M30 was the most distinctive residue of this site: a flexible, sulfur-containing side chain on a loop of the target, a secretion system C-terminal sorting domain-containing protein from *Flavivirga aquatica*. Around it lay Y28, M65, V67 and I69, a largely nonpolar surface on neighboring strands, with Q80, S78 and T76 adding polar groups. The sequence studied may be one domain of the full protein.

Target sequence: MPNPVSNVGNLIIDASVNENQKITYAFYTMQGNITGPLKELNINKGCNQIIVDLASHSNFLSNTMYVLIVNGNGWTKSIQIVTNN

The binder was a nanobody, numbered, like the target, sequentially along its chain. In the starting design, I33, F47 and H59 lay against M30, and the side chain of Y111 hydrogen-bonded to M30's backbone. L110 covered Y28, G32, V67 and I69, while S52 hydrogen-bonded to Q80.

Starting binder sequence: QVQLQESGGGLVQAGDSLRLSCAASGRTSSIIIMGWFRQAPGKEREFVAGISWSSGSTHYADFVKGRFTISRDNVKNTVYLQMNSLKPEDTAVYYCAALAVDPSGSPTELYDYWGQGTQVTVSS

A model of the two together, with the target as the first chain:
């Protein structure tokens, strides 16, 4: 189910992991192209809130589906978003 | 791992219709998005259409202009591309592609799994 978001503000991703690890995330168009930067961060074992700043992704088109991919050690999470405005 | 097998390509005349199929096998419960791309000789591969596996939301390249329709059958793990009003400019190898939950994915491309392609040739 796509999540409606504005082009401003934060997206919060909850992740529980078994070990300290480096994760990456990036947004993609449905065409498959990365849009905006690939981000890397370290997270600790246990529960984490990953804050994704949507304003740093300048060129989101309105009313458009994007896919956020988060990769960690042995897991991948995808979040489908639909922009408003 | 996901394997993709396209079928349904062939030689047709301008104005004809053709339906492509892409059957997915392997870890198909992990599929999130499927799409169709095409590559004509001497050109870069370009997106044609995509479909969200969970929601059924569809997305099309501008050049499609309502002529092509993507659809899915989650029971058969198959995606279809119905191509109507074909033009010689649609001549290309058509590839099926999938995003699936897989830790080996590429950070620069969304679609991790690709079929071998099926040739569509539209004569005038």
């Amino acid at each position: 189910m796509p999540n409606p978001v504005s082009n401003v503000g934060n997206l919060i991703i909850d992740a529980s992991v078994n070990e300290n690890q480096k994760i990456t995330y990036a947004f993609y168009t449905m065409q498959g192209n990365i849009t905006g930067p690939l981000k890397e961060l370290n997270i600790n074992k246990g529960c984490n809130q990953i804050i994704v700043d949507l304003a740093s992704h300048s060129n989101f088109l309105s009313n458009t589906m994007y896919v956020l991919i988060v990769n960690g050690n042995g897991w991948t999470k995808s979040i489908q978003i639909v922009t408003n405005n | 791992q996901v394997q993709l097998q396209e079928s349904g390509g062939g030689l047709v005349q301008a104005g004809d219709s053709l339906r492509l199929s892409c059957a997915a096998s392997g870890r198909t419960s992990s599929i999130i998005i499927m799409g169709w791309f095409r590559q004509a000789p001497g050109k870069e591969r370009e997106f044609v259409a995509g479909i969200s596996w969970s929601s059924g939301s569809t997305h099309y390249a501008d050049f499609v202009k309502g002529r092509f329709t993507i659809s899915r059958d989650n029971v058969k793990n198959t995606v279809y591309l119905q191509m109507n009003s074909l033009k010689p400019e649609d001549t290309a190898v058509y590839y099926c592609a999938a995003l699936a939950v897989d830790p080996s994915g590429s950070p620069t491309e969304l679609y991790d799994y690709w079929g071998q392609g099926t040739q569509v040739t539209v004569s005038s």

Structures and outcomes alike were computed, not measured: a structure prediction model's confidence in the interface stood in for the effect of each sequence change.

### Step 1: S57I, D102S, G105Y

Three substitutions were made in the starting design. In CDR2, S57 lightly touched M65. In CDR3, D102 grazed N71 and T76, and G105 had no steady contact with the target. The triple variant was a much better predicted binder and became the best design so far. I57 now lay against M65, and Y105 hydrogen-bonded to Y28 while covering I69 and N71. S102 kept only a light touch on T76. The binder also shifted, bringing S52 onto M65 and S54 into a hydrogen bond with Q80. The likely gain was added nonpolar and aromatic surface, though the three changes were not separated.

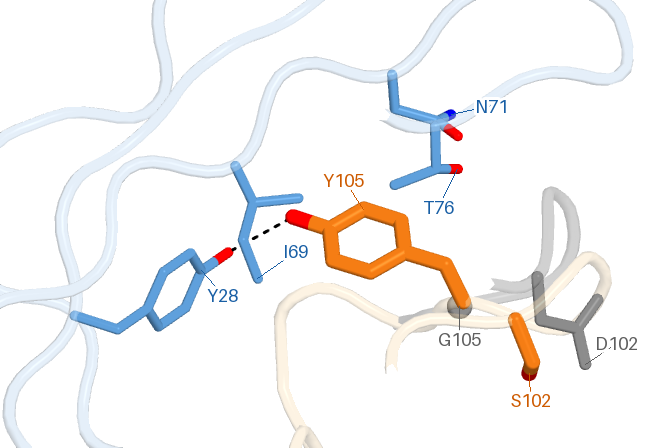
G105Y and D102S, with old side chains in gray, new ones in orange, and target residues Y28, I69, N71 and T76 in blue. In every panel, a dashed line is a polar contact in that particular model; the discussion ignores those that don't recur across predictions.

### Step 2: S52E, S55G

Both substitutions fell in CDR2. S52 hydrogen-bonded to Q80 and rested on M65; S55 lightly touched P2 and Q80. The pair was predicted to impair binding, and the best design so far was kept. E52 still lay against Q80, but without the hydrogen bond or the M65 contact, and G55 touched nothing steadily. I33 also lost M30, and S54 lost its hydrogen bond to Q80. A charged glutamate was probably a poor neighbor for nonpolar M65.

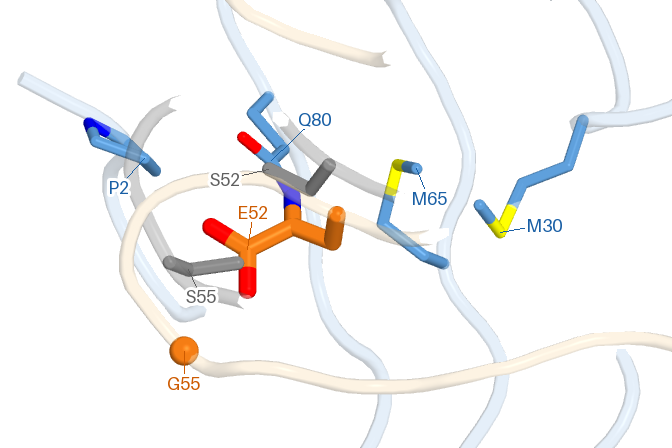
S52E and S55G beside target residues P2, M30, M65 and Q80.

### Step 3: Y105L, Y111F

Here two CDR3 tyrosines were replaced. Y105 hydrogen-bonded to Y28 and covered I69 and N71; Y111 hydrogen-bonded to M30's backbone and lay against Q31 and G32. The double substitution was predicted to be strongly deleterious and was not carried forward. L105 had no steady contact. F111 kept Q31 and G32 but not the hydrogen bond, as expected for a side chain lacking a hydroxyl. The pair does not show which loss mattered more.

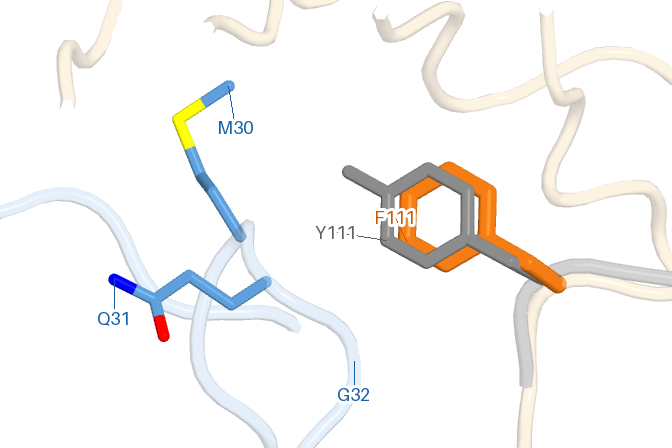
Y111F beside target residues M30, Q31 and G32.

### Step 4: L110A, Y111G

In the best design so far, L110 covered Y28, G32 and I69, next to Y111 with its hydrogen bond to M30's backbone and its contacts with Q31 and G32. Cutting both side chains back gave a far poorer predicted binder, so the change was dropped. The model did not place this variant dependably, and no new contacts can be read. The likely reason is the simultaneous loss of a large nonpolar side chain and a tyrosine.

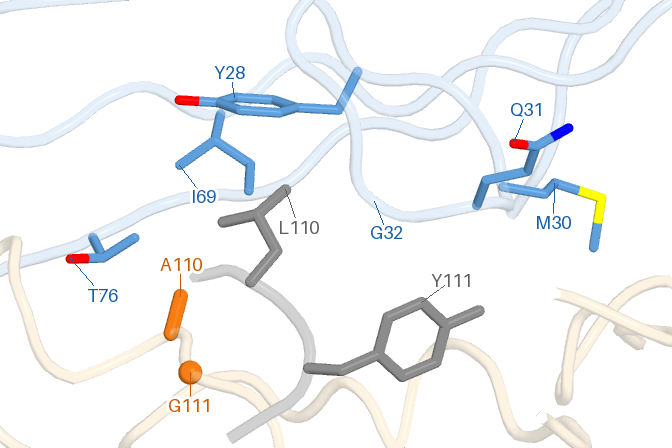
L110A and Y111G, the variant laid onto the earlier design's pose, with target residues Y28, M30, Q31, G32, I69 and T76.

### Step 5: I51V, V101Y

I51, in CDR2, touched M30 only lightly, whereas V101, in CDR3, lay against I69 and T76. This variant was a poorer predicted binder, and the best design so far stood. V51 behaved like I51, but Y101 moved to P2 and the binder shifted. L99 and L110 gained V67; in exchange, Y105 lost its hydrogen bond to Y28 and its contact with N71, and Y111 lost Q31. Tyrosine was perhaps too bulky for the space valine had filled.

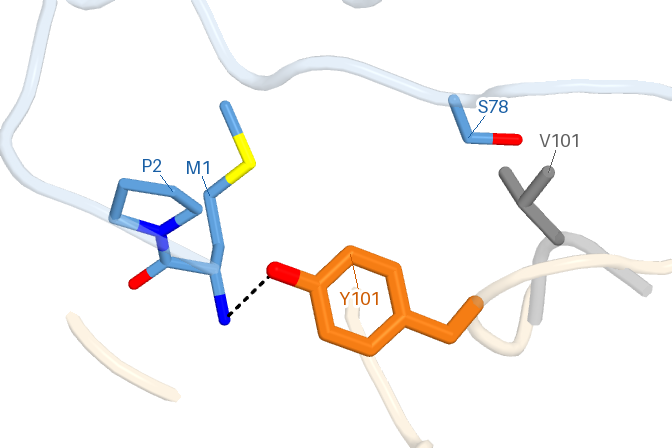
V101Y, the old binder laid onto the new pose, with target residues M1, P2 and S78.

### Step 6: I33Y, V101A, L110I

These substitutions touched three nonpolar positions. I33 lay against M30, M65 and V67; V101 against I69 and T76; L110 against Y28, G32 and I69. Together they were predicted to be deleterious and were not kept. Y33 exchanged V67 for Q80, I110 held all three of its contacts, and A101 formed backbone hydrogen bonds with S78. Elsewhere, S52 lost M65, S54 lost its hydrogen bond to Q80, and H59 lost M30. Alanine's smaller side chain may have left I69 less well covered, but the blame cannot be assigned.

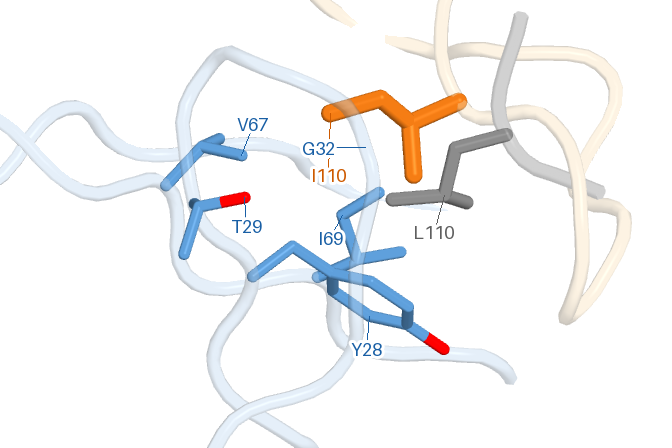
L110I beside target residues Y28, T29, G32, V67 and I69.

### Step 7: S54H, I57P

The next pair returned to CDR2, where S54 hydrogen-bonded to Q80 and I57 rested on M65. It was predicted to impair binding, leaving the best design so far unchanged. H54 made no steady contact, while P57 reached both P2 and M65. H59 gained a hydrogen bond to Q31, but Y111 lost its contact there. The missing S54 hydrogen bond may have contributed; otherwise, the contacts do not clearly explain the result.

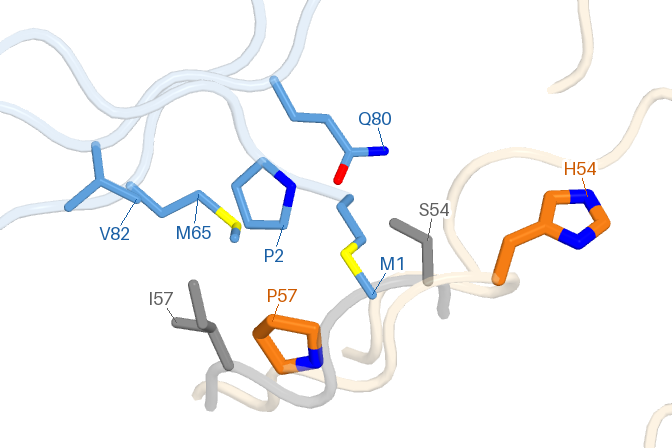
I57P and S54H beside target residues M1, P2, M65, Q80 and V82.

### Step 8: V101L, Y105R

V101 lay against I69 and T76, and Y105 hydrogen-bonded to Y28 while covering I69 and N71. With both replaced, the design was a better predicted binder and became the best design so far. L101 rested on T76 and S78. R105 kept the hydrogen bond to Y28 and the contact with I69, but lost N71. L99 now covered I69 and L110 reached V67, although I33 lost M30 and S54 lost its hydrogen bond to Q80. A plausible reason is that leucine's extra length improved the nonpolar fit here, but the two changes were not separated.

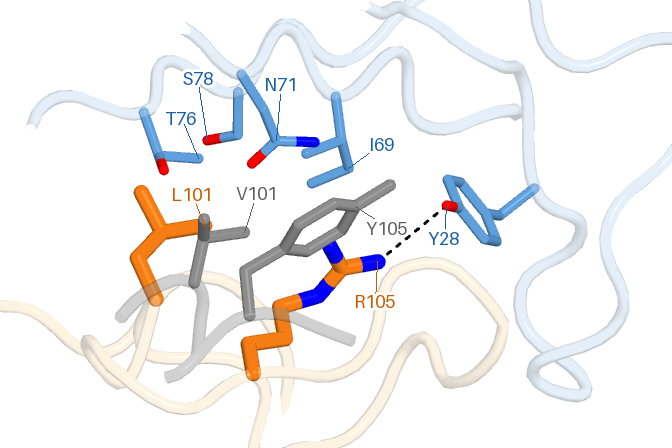
Y105R and V101L beside target residues Y28, I69, N71, T76 and S78.

### Step 9: S54L, I57V

By this point S54 only grazed M1 and Q80, while I57 lay against P2 and M65. Replacing both was predicted to impair binding severely, and the variant was set aside. L54 still grazed M1. V57 kept M65 but lost P2, consistent with its shorter side chain, and R105 lost I69. These modest changes do not fully account for so large a drop.

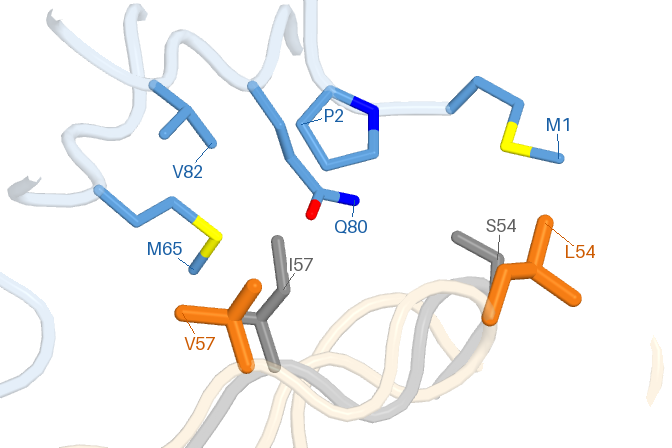
I57V and S54L beside target residues M1, P2, M65, Q80 and V82.

### Step 10: I32V, I57A, Y111F

Three contact residues were trimmed: I32, which lay against Q80; I57, against P2 and M65; and Y111, which hydrogen-bonded to M30's backbone and touched M30 and G32. The result was a much poorer predicted binder, and the best design so far was retained. V32 only grazed S78 and Q80, A57 touched nothing steadily, and F111 kept G32 alone. Lost nonpolar surface and a lost hydrogen bond probably acted together, in unknown proportions.

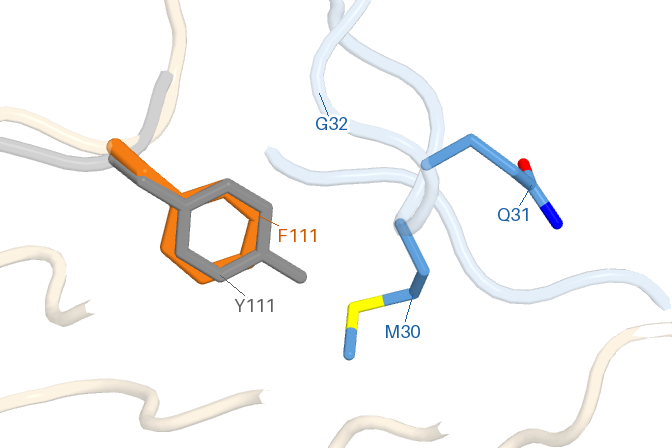
Y111F beside target residues M30, Q31 and G32.

### Step 11: S52I, L99W

S52 again hydrogen-bonded to Q80 and rested on M65, and L99 lay against I69. The pair was predicted to be strongly deleterious and was not carried forward. I52 touched M30, M65 and Q80 but could not replace the hydrogen bond. W99 spread over Y28, V67 and I69. The lost polar contact at Q80 is a possible cause, though this step alone cannot separate it from the tryptophan.

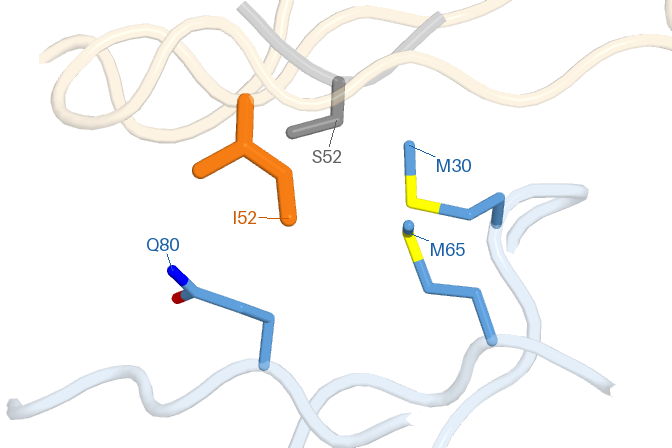
S52I beside target residues M30, M65 and Q80.

### Step 12: S55K, Y111G

S55 rested on P2, and Y111 held its hydrogen bond to M30's backbone along with contacts to M30 and G32. This double substitution gave a far poorer predicted binder and was rejected. The model settled on no reliable placement, so the new contacts are unknown. Glycine's lack of a side chain to replace tyrosine's is a likely contributor; the effect of K55 remains unclear.

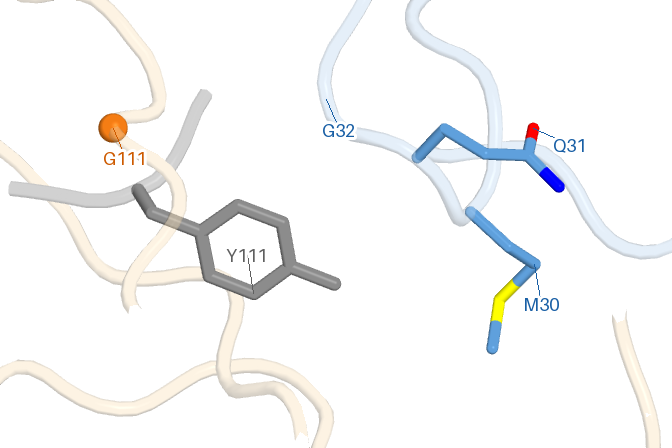
Y111G beside target residues M30, Q31 and G32.

### Step 13: I32W, S55L, L99K

I32 lay against Q80, S55 against P2, and L99 against I69. Substituting all three was predicted to impair binding greatly, so the best design so far did not change. W32 touched S78, I79 and Q80; L55 reached P4 and Q80; K99 stayed on I69. Even with these contacts, a charged lysine was probably ill suited to that nonpolar surface.

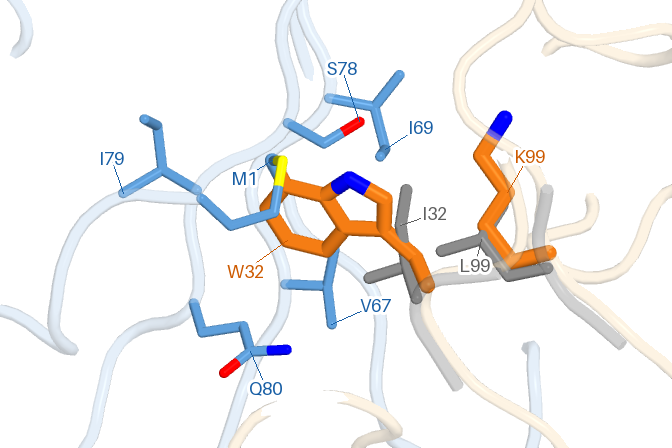
I32W and L99K beside target residues M1, V67, I69, S78, I79 and Q80.

### Step 14: L99W, D112N

L99 rested on I69, while D112 had no steady contact with the target. Their replacement was predicted to be beneficial, and the variant became the best design so far. W99 covered Y28, M30, G32, V67 and I69; N112, like D112, touched nothing steadily. I33 regained M30, Y111 regained Q31, and S102's backbone hydrogen-bonded to T76. Tryptophan's broad aromatic surface probably suited this nonpolar patch. Step 11 had placed the same tryptophan in the same parent, which casts suspicion on S52I there, although a contribution from D112N cannot be excluded.

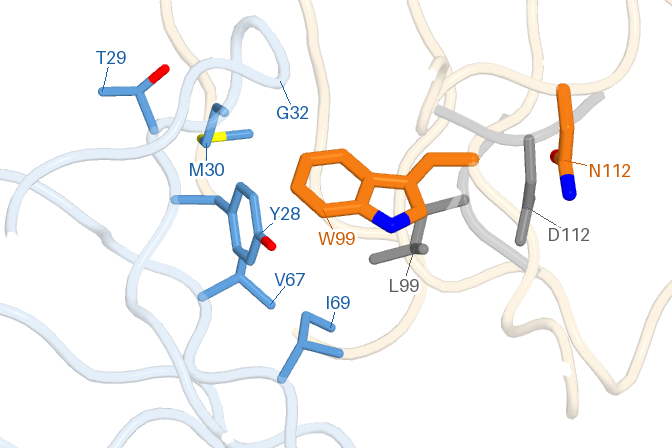
L99W and D112N beside target residues Y28, T29, M30, G32, V67 and I69.

### Step 15: S52W, R105S

S52 still hydrogen-bonded to Q80 and rested on M65; R105 made only light contacts, from K22 to T24 and from N71 to N73. Changing both produced a much poorer predicted binder, which was discarded. W52 lay against M65, V67 and Q80 without the hydrogen bond, and S105 touched nothing steadily. The binder shifted, and W99 lost Y28, M30 and G32. A bulky second tryptophan may have disturbed the placement of the first.

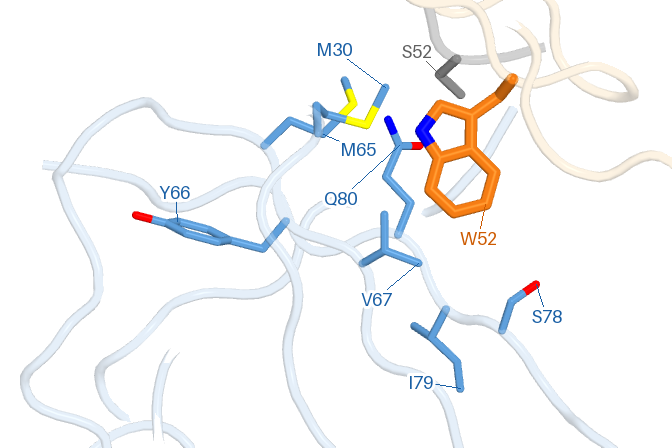
S52W beside target residues M30, M65, Y66, V67, S78, I79 and Q80.

### Step 16: W99V, P103S, Y111G

W99 covered Y28, M30, G32, V67 and I69; P103 lay against G74; Y111 hydrogen-bonded to M30's backbone and touched Q31. The triple substitution was predicted to be strongly deleterious and was not adopted. No trustworthy arrangement emerged from the model. Loss of two aromatic side chains is the likeliest reason, with the role of P103S unresolved.

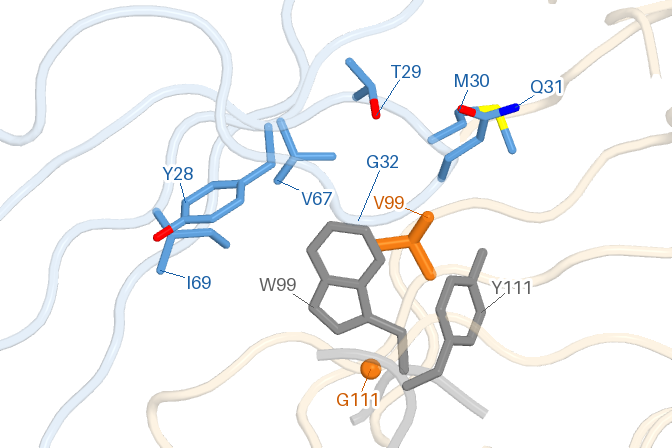
W99V and Y111G beside target residues Y28, T29, M30, Q31, G32, V67 and I69.

### Step 17: G50E, L110F

G50, in CDR2, lightly touched M30, and L110 rested on Y28 and G32. The two replacements were predicted to impair binding severely, and the best design so far was kept. The variant's placement was too uncertain to interpret. Both new side chains were larger, and E50 also brought charge near M30, so crowding or charge could be responsible.

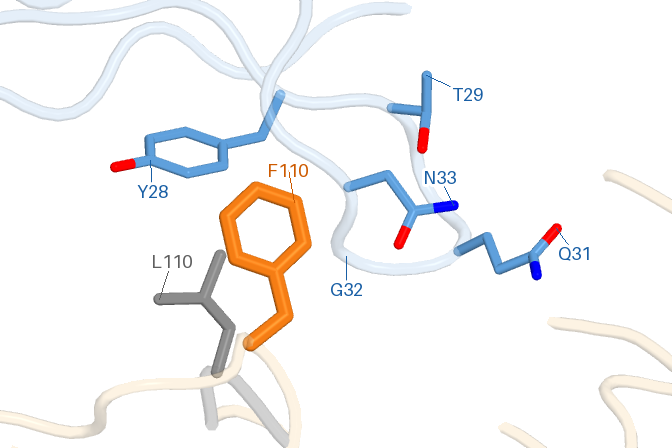
L110F, the variant laid onto the earlier design's pose, with target residues Y28, T29, Q31, G32 and N33.

### Step 18: G50N, P103R, Y111I

G50 again grazed M30, P103 lay against G74, and Y111 hydrogen-bonded to M30's backbone while touching Q31. With all three changed, the design was a far poorer predicted binder and was not carried forward. Its predicted placement was again unreliable. Isoleucine has no hydroxyl to replace tyrosine's hydrogen bond, but the other two changes may also have contributed.

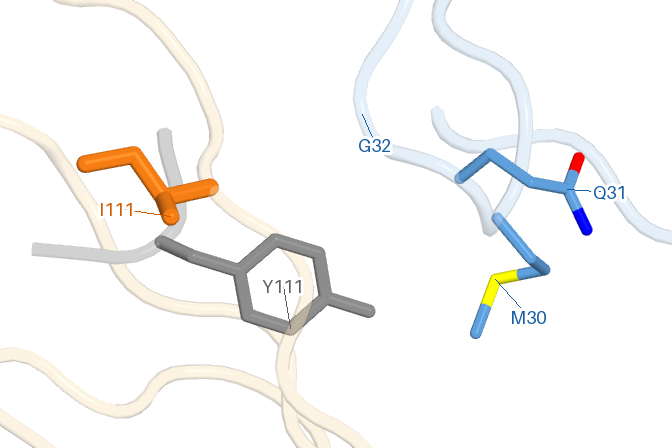
Y111I beside target residues M30, Q31 and G32.

### What this target wants from a binder

The overall best was the design from step 14. It differed from the start by S57I, L99W, V101L, D102S, G105R and D112N, and was a much better predicted binder.

Final binder sequence: QVQLQESGGGLVQAGDSLRLSCAASGRTSSIIIMGWFRQAPGKEREFVAGISWSSGITHYADFVKGRFTISRDNVKNTVYLQMNSLKPEDTAVYYCAAWALSPSRSPTELYNYWGQGTQVTVSS

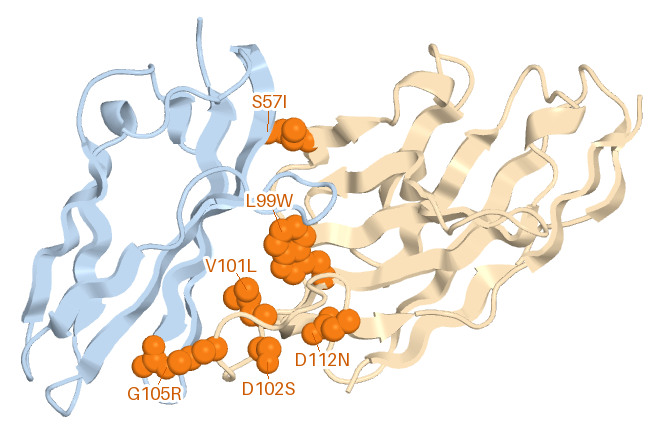
The whole final complex, with the target in pale blue, the binder in pale orange, and the side chains that differ from the start as orange spheres.

The predictions favored a broad nonpolar and aromatic surface over Y28, M30, V67 and I69, bordered by a few well-placed polar contacts. At position 99, tryptophan gave the widest coverage; variants with lysine or valine there did poorly, always alongside other changes. L110 was best left as leucine: alanine, isoleucine and phenylalanine all appeared in losing combinations.

Y111 was best kept as tyrosine, which combined an aromatic ring with a hydrogen bond to M30's backbone. Phenylalanine, glycine and isoleucine each coincided with a large predicted loss, though never alone. S52 suited Q80 and M65 as a small polar residue; glutamate, isoleucine and tryptophan all lost its hydrogen bond.

I57 was favored for reaching P2 and M65, over proline, valine or alanine. Position 101 favored leucine over the tyrosine and alanine variants, and position 105 accepted first tyrosine, then arginine, while leucine and serine lost contact. G50 was best left small.

What the predictions advised against was charge beside the nonpolar patch, bulk at positions 50 and 52, and trimming of the large CDR3 side chains. Because every step combined substitutions, these remain preferences to test one at a time, and whether any of these designs truly binds is unknown.